Designing a minibinder for an HPt domain-containing protein

The site on this HPt domain-containing protein from Oceanospirillaceae poses a mixed chemical problem. Its helices present greasy leucines and isoleucines alongside polar and charged groups, so a binder has to cover the former while finding partners for any of the latter that it buries. All structures and binding outcomes here are computed by a structure prediction model, and none is measured in an assay.

Target sequence: MSKLHNPSVVDNLKQLIGEEKFSIILSSSRASLEGILSELKTAYTSADHETMRRAAHSIKSSVGNYGADPVSQKAEELEHKYKAQDIANAATEIEELSQLVQALLVELEEYL

Starting binder, 64 residues: MSEEAEKMFEYIKKQIDSYDDVESLRDVQKQIDILLRVSGLEDDEELVKRVKEYVKKRKEKIEQ

Folding the sequences together gives this model.
């Protein structure tokens, strides 16, 4: 079973700021990631490719705080596809990314 | 700067260095602002100045 996050990165952050402040950061991350995914889904329904690209990029940046290479790599792949206006499989791809983000958040909750 | 601020700055430098495009640096600046606020360090003027200088230096390196 591979971790989606990097334990060294998350342990270092938690050590730096403490569990209580880490909980606040994680709550902020959840709200942000859920908002970006909602924006991505809405942009897809209106074929707004630039907003889709930007939303994927924002997910990539947001999960980087946790060293979540598998999730950030997926987000980067989608960023490149949507920059090229390649959205034929986007409904499936957005759902896969959403599932990875949710799985990441579940892993991070264990640090609380 | 305090020891706490120095440790925070070392962490922030690693986050900034992990990005190689300007759009990502804009995103990381927003995340750093939140981190500093949550940590009670947003009013540490020297820390804020050093972070801004480091981001600027990183942007210049990317653009060159």
């Amino acid at each position: 079973m591979s971790k989606l996050h990097n334990p060294s990165v998350v342990d270092n952050l938690k050590q730096l700021i403490g569990e209580e402040k880490f909980s606040i950061i994680l709550s902020s991350s959840r709200a942000s990631l859920e908002g970006i995914l909602s924006e991505l889904k809405t942009a897809y329904t209106s074929a707004d490719h630039e907003t889709m690209r930007r939303a994927a990029h924002s997910i990539k940046s947001s999960v980087g705080n946790y060293g979540a290479d598998p999730v950030s790599q997926k987000a980067e792949e989608l960023e490149h596809k949507y920059k090229a206006q390649d959205i034929a499989n986007a409904a499936t791809e957005i759902e896969e990314l959403s599932q990875l983000v949710q799985a990441l958040l579940v892993e991070l909750e264990e640090y609380l | 700067m305090s020891e706490e601020a120095e440790k925070m700055f070392e962490y922030i430098k690693k986050q900034i260095d992990s990005y190689d495009d300007v759009e990502s640096l804009r995103d990381v600046q927003k995340q750093i602002d939140i981190l500093l606020r949550v940590s009670g360090l947003e009013d540490d003027e020297e820390l804020v100045k050093r972070v801004k200088e480091y981001v600027k230096k990183r942007k210049e390196k990317i653009e060159q």

In the starting model, the binder's first helix rests against target L13 and L16. Its second helix runs from target R53, R54 and H57, past S61 and N65, to I17, K21, I24 and I25. Each step makes one or more mutations in the baseline, the best binder so far.

Would S24->L with S39->Y be considered an affinity-maturing change? No, predicted affinity erodes severely. In the binder's second helix, S24 hydrogen-bonds to target H57, while S39 only grazes target I17 and K21. The variant has no reliable binding pose. Leucine lacks serine's hydroxyl and tyrosine needs much more room, so either could be responsible.

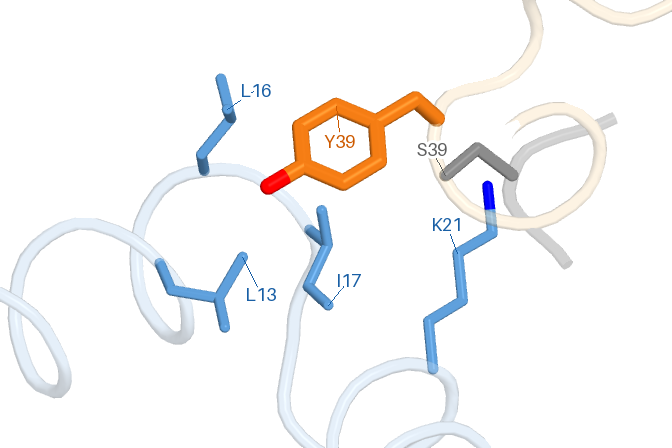
S39->Y near target L13, L16, I17 and K21, with the old side chain gray, the new one orange and target residues blue. Only one of the repeated predictions is pictured each time, with dashes for its possible hydrogen bonds; some don't hold up in repeat predictions, and the text doesn't count them.

Would E23->R with Q31->E help or hurt the interaction? Hurt, and badly, with no dependable pose predicted. In the second helix, E23 forms salt bridges with target R53 and R54, and Q31 hydrogen-bonds to target N65. Arginine would bring positive charge up to those arginines, a plausible problem, though the new acid at 31 may also contribute.

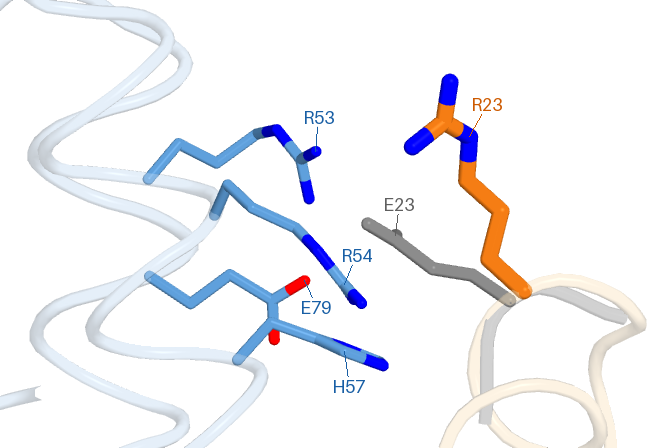
E23->R, overlaid on the earlier design's pose, with target R53, R54, H57 and E79.

Does E23->Y undermine what the baseline already does well? Yes, predicted binding falls sharply, and the model cannot settle on a complex. Tyrosine might in principle pack against target R54 and H57 as the glutamate does, but it cannot form salt bridges. This single mutation suggests that the acid is valuable, despite the like charge of target E79 nearby.

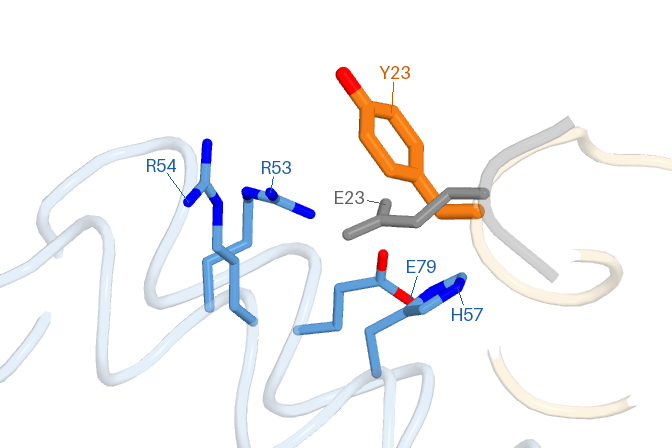
E23->Y beside target R53, R54, H57 and E79.

Does L35->F damage the interface? Yes, predicted binding suffers heavily. L35, in the second helix, lies against target I17, whereas the phenylalanine variant cannot be placed with confidence. Both side chains are hydrophobic, so the trouble may be the size and rigidity of the ring.

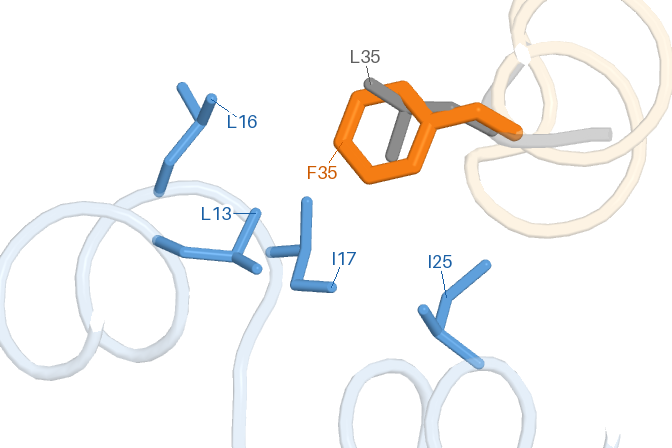
L35->F among target L13, L16, I17 and I25.

Is the K30->W variant an improvement over the baseline? No, it is a predicted setback. K30, in the second helix, has no lasting contact with the target, and tryptophan merely brushes target S32. A large hydrophobe with little to cover probably earns nothing, although the contacts do not explain the loss itself.

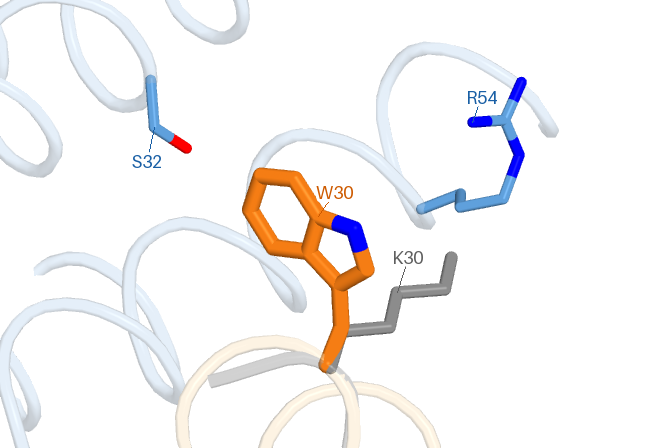
K30->W with target S32 and R54.

What do M8->Q and Q15->I together do to target engagement? They probably weaken it greatly, leaving no trustworthy modelled pose. In the first helix, M8 packs against target L16, and Q15 skims target G64 and N65. The pair puts a polar group by a greasy surface and a greasy group by a polar one, and either mismatch could matter.

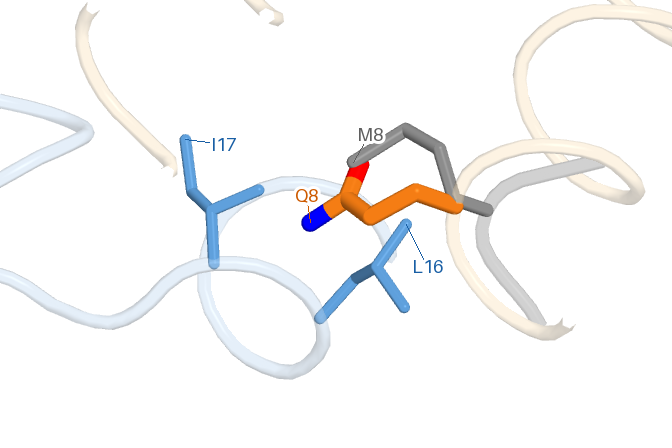
M8->Q next to target L16 and I17.

Would Y11->V with D21->L mature affinity? No, computed affinity drops steeply and the pose becomes uncertain. Y11 reaches from the first helix onto target L13 and L16, while D21, in the binder's loop, lightly touches target H57. Valine may be too short to replace the ring, but the loop also loses a charge.

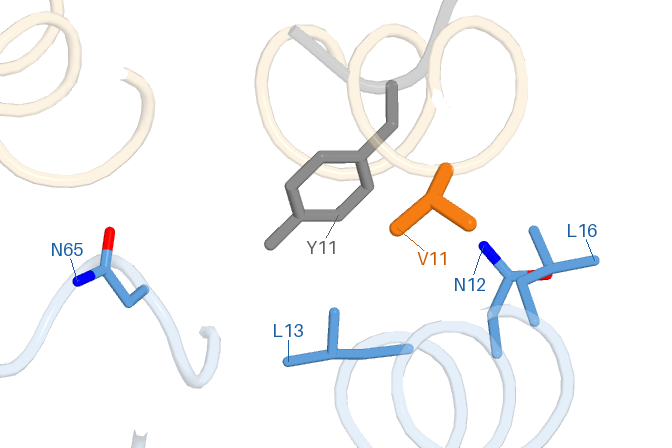
Y11->V facing target N12, L13, L16 and N65.

Would Y11->F with E23->L help or hurt? Hurt, by a wide predicted margin. Phenylalanine keeps the packing on target L13 and L16 and adds V9. Leucine gives up the salt bridges to target R53 and R54, making only a backbone hydrogen bond to H57. The binder also loses hydrogen bonds from S24 to target H57 and from Q31 to target N65. New contacts, including a salt bridge from binder D21 to target K60, do not compensate. The missing acid is the likelier culprit.

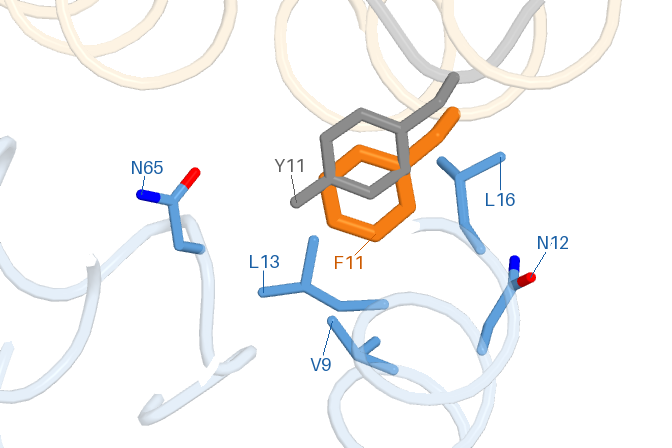
Y11->F with target V9, N12, L13, L16 and N65.

Does Y19->D undermine the baseline? Yes, predicted binding is weaker. From the loop, Y19 hydrogen-bonds to the backbone of target S61, whereas aspartate makes no persistent contact. Binder S24 also loses its backbone hydrogen bond to target H57, while binder S39 gains one to target K21. The cost could come from the lost contacts or from the added charge.

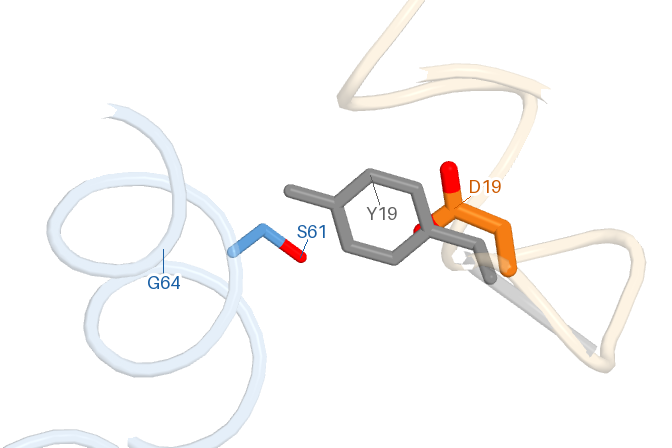
Y19->D near target S61 and G64.

Do D21->N and E23->D together damage the interface? Yes, predicted binding suffers greatly, and no convincing pose remains. Asparagine neutralizes the loop residue near target H57, and aspartate keeps the charge at 23 on a shorter arm. Reaching target R53 and R54 may take glutamate's full length, but the pair cannot establish that.

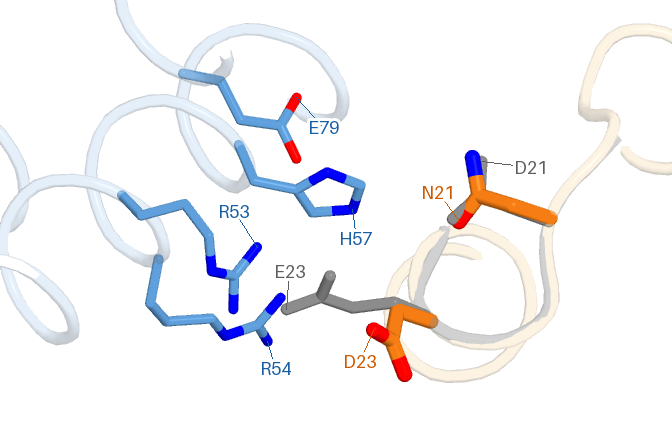
E23->D and D21->N, overlaid on the earlier design's pose, with target R53, R54, H57 and E79.

Is E23->L alone an improvement? No, it is a large predicted setback, with no secure pose. Leucine offers nothing to replace the salt bridges to target R53 and R54. This mutation could therefore account for the earlier loss with Y11->F, leaving the phenylalanine's own effect unknown.

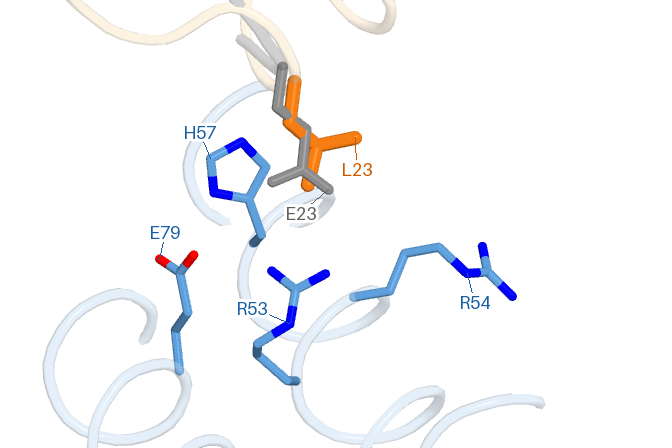
E23->L beside target R53, R54, H57 and E79.

What does Y19->V do to target engagement? It probably strengthens it, and this variant becomes the baseline. Like aspartate, valine loses the hydrogen bond to the backbone of target S61 and has no stable contact, and binder S24 again loses its backbone bond to target H57. This time, however, binder D27 gains a hydrogen bond to target H57, and binder Q31 gains one to the backbone of target S61. Tyrosine's bond is evidently dispensable, and a small, uncharged loop residue may let the second helix seat better.

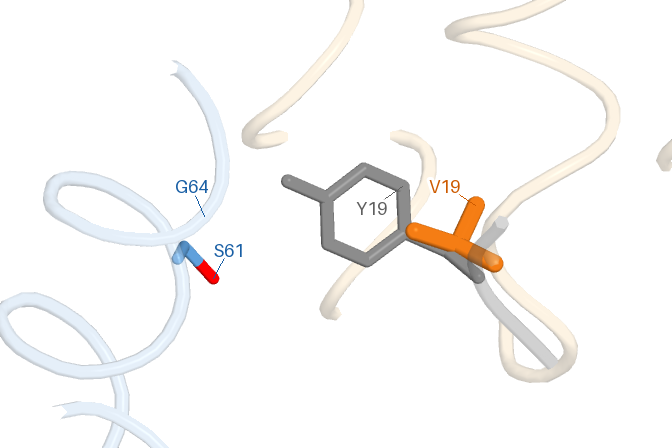
Y19->V near target S61 and G64.

Would Y11->L with V38->A count as affinity maturation? No, predicted affinity erodes sharply, and the model finds no firm placement. Both mutations shrink side chains that pack on the target, Y11 on L13 and L16, and V38, in the second helix, on K21, I24 and I25. Thinner coverage is a reasonable explanation, though the blame cannot be divided.

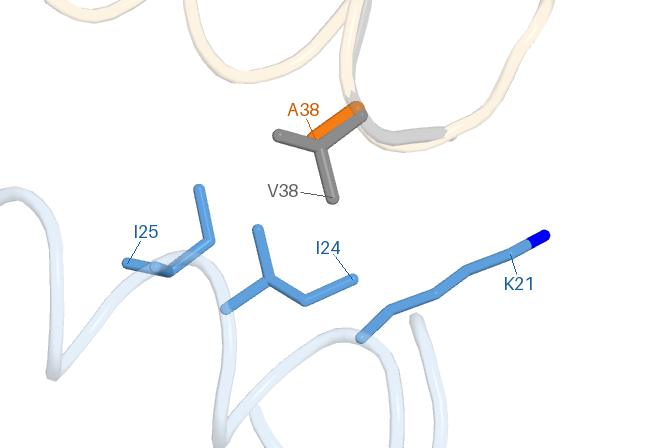
V38->A, overlaid on the earlier design's pose, with target K21, I24 and I25.

Would Q31->Y with S39->A help or hurt? Help, according to the prediction, and both mutations join the baseline. Position 31 trades its hydrogen bond to the backbone of target S61 for packing against target N65, whose flat amide can suit an aromatic ring. Position 39 goes from grazing target I17 and K21 to a backbone hydrogen bond with K21. Alanine also favors helices, so the gain could come from either change.

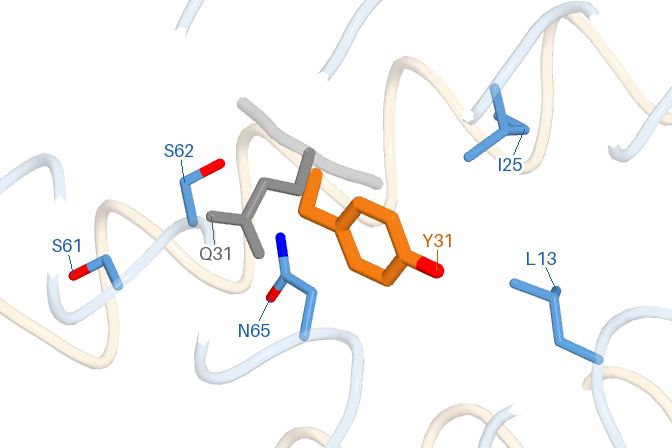
Q31->Y among target L13, I25, S61, S62 and N65.

Does Y11->R undermine what the baseline does well? Yes, predicted binding deteriorates greatly, with no credible pose. Arginine replaces the ring lying on target L13 and L16 with a flexible chain and a charge that leucines cannot satisfy. Made alone, this mutation supports the view that position 11 needs a broad, largely nonpolar surface.

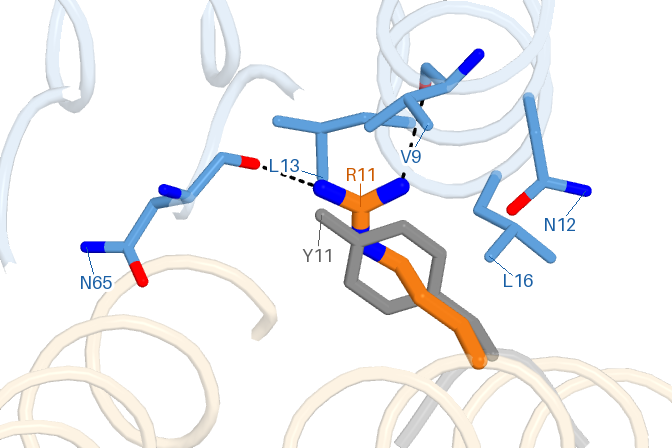
Y11->R facing target V9, N12, L13, L16 and N65.

Do I34->L and L35->V together damage the interface? No, predicted binding benefits, and both are carried forward. In the second helix, position 34 advances from a glancing touch to real packing on target I25. Position 35 gives up its packing on target I17 and only brushes L13 and I25, and binder A39 loses its backbone bond to target K21. Shifting bulk from 35 to 34 may fit this surface better, consistent with the loss on L35->F, but neither mutation is tested alone.

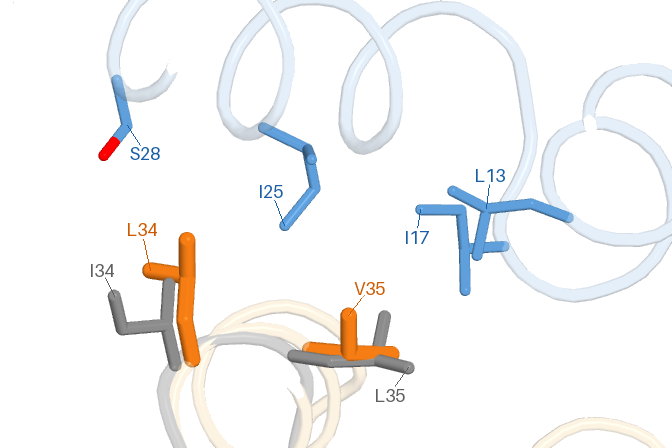
I34->L and L35->V with target L13, I17, I25 and S28.

Is the L34->R variant an improvement? No, it is predicted to be on par, so the baseline keeps leucine. Arginine still packs on target I25 and adds a hydrogen bond to target S28. Its aliphatic stem probably stands in for leucine, while the cost of desolvating its tip may offset the new bond.

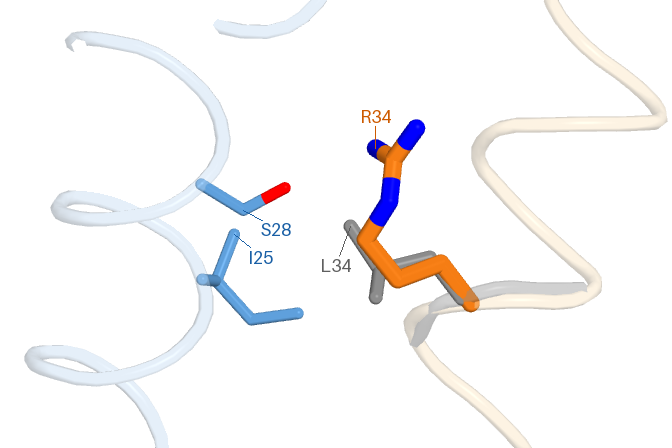
L34->R beside target I25 and S28.

What do Q15->W and Y31->A together do to target engagement? They probably make it much weaker. In this baseline, Q15 hydrogen-bonds to the backbone of target N65, and Y31 packs against the same residue. Tryptophan substitutes packing on target G64 and N65, while alanine loses touch with the target. Gains elsewhere, from binder Y11 to target N65, binder D21 to target K60 and binder S24 to target H57, do not make up the difference. Either the lost bond or the lost ring could explain it.

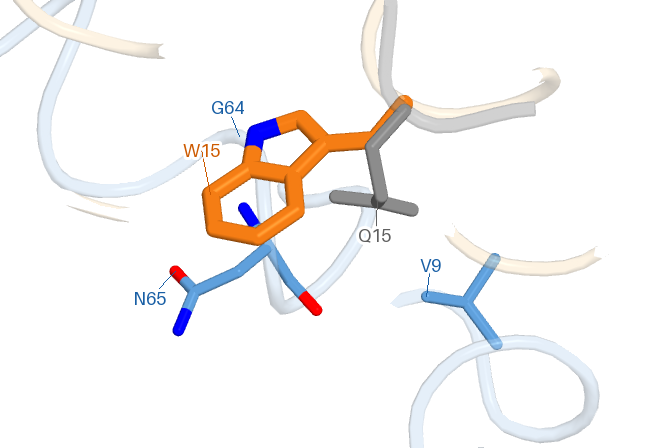
Q15->W near target V9, G64 and N65.

Would K7->N be an affinity-maturing change? No, predicted affinity stays about flat, and lysine is retained. K7, in the first helix, packs on target L16, which the shorter asparagine hardly reaches. That contact appears to matter little, perhaps because binder M8 and Y11 also cover L16.

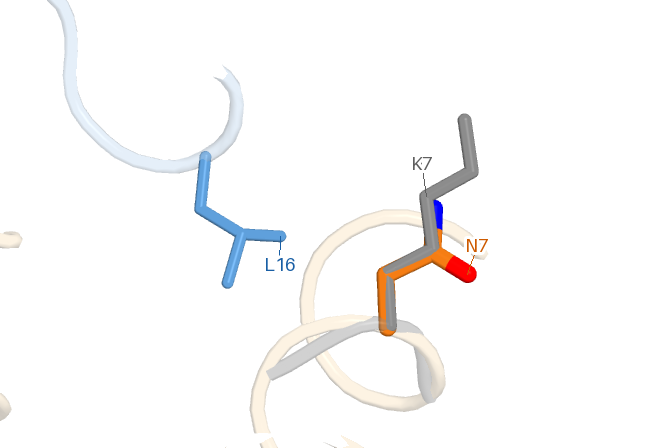
K7->N next to target L16.

The best design overall carries Y19->V, Q31->Y, I34->L, L35->V and S39->A. It is predicted to bind far better than the starting binder, and its interface is modelled with confidence.

Final binder: MSEEAEKMFEYIKKQIDSVDDVESLRDVQKYIDLVLRVAGLEDDEELVKRVKEYVKKRKEKIEQ

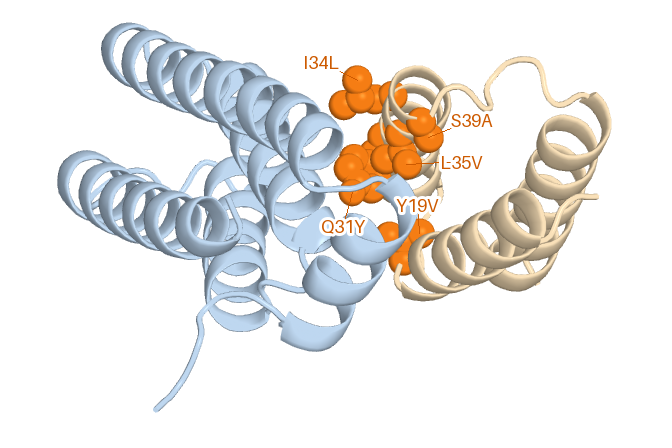
The final complex, with the target pale blue, the binder pale orange and side chains that differ from the start as orange spheres.

The predictions favor a binder that covers the target's hydrophobic surface while matching its polar residues. Glutamate at binder 23 has the firmest support, pairing with target R53 and lying against H57, since every variant that replaces it fares far worse. Binder D27 adds hydrogen bonds to target H57 and S61, though it is never varied. Target L13 and L16 appear to want an aromatic ring at binder 11, with M8 alongside on L16. Binder L34 and V38 cover target I25, with V38 also reaching K21 and I24, and position 34 accepts arginine as well. Around target N65, the favored arrangement is a hydrogen-bonding glutamine at binder 15 and a tyrosine at 31. The evidence for positions 8, 15, 31 and 38 comes only from paired mutations.

Away from the main contacts, the predictions favor valine over tyrosine or aspartate at binder 19, and tolerate asparagine at 7. They argue against removing the acid at 23, or placing arginine at 11, phenylalanine at 35 or tryptophan at 30.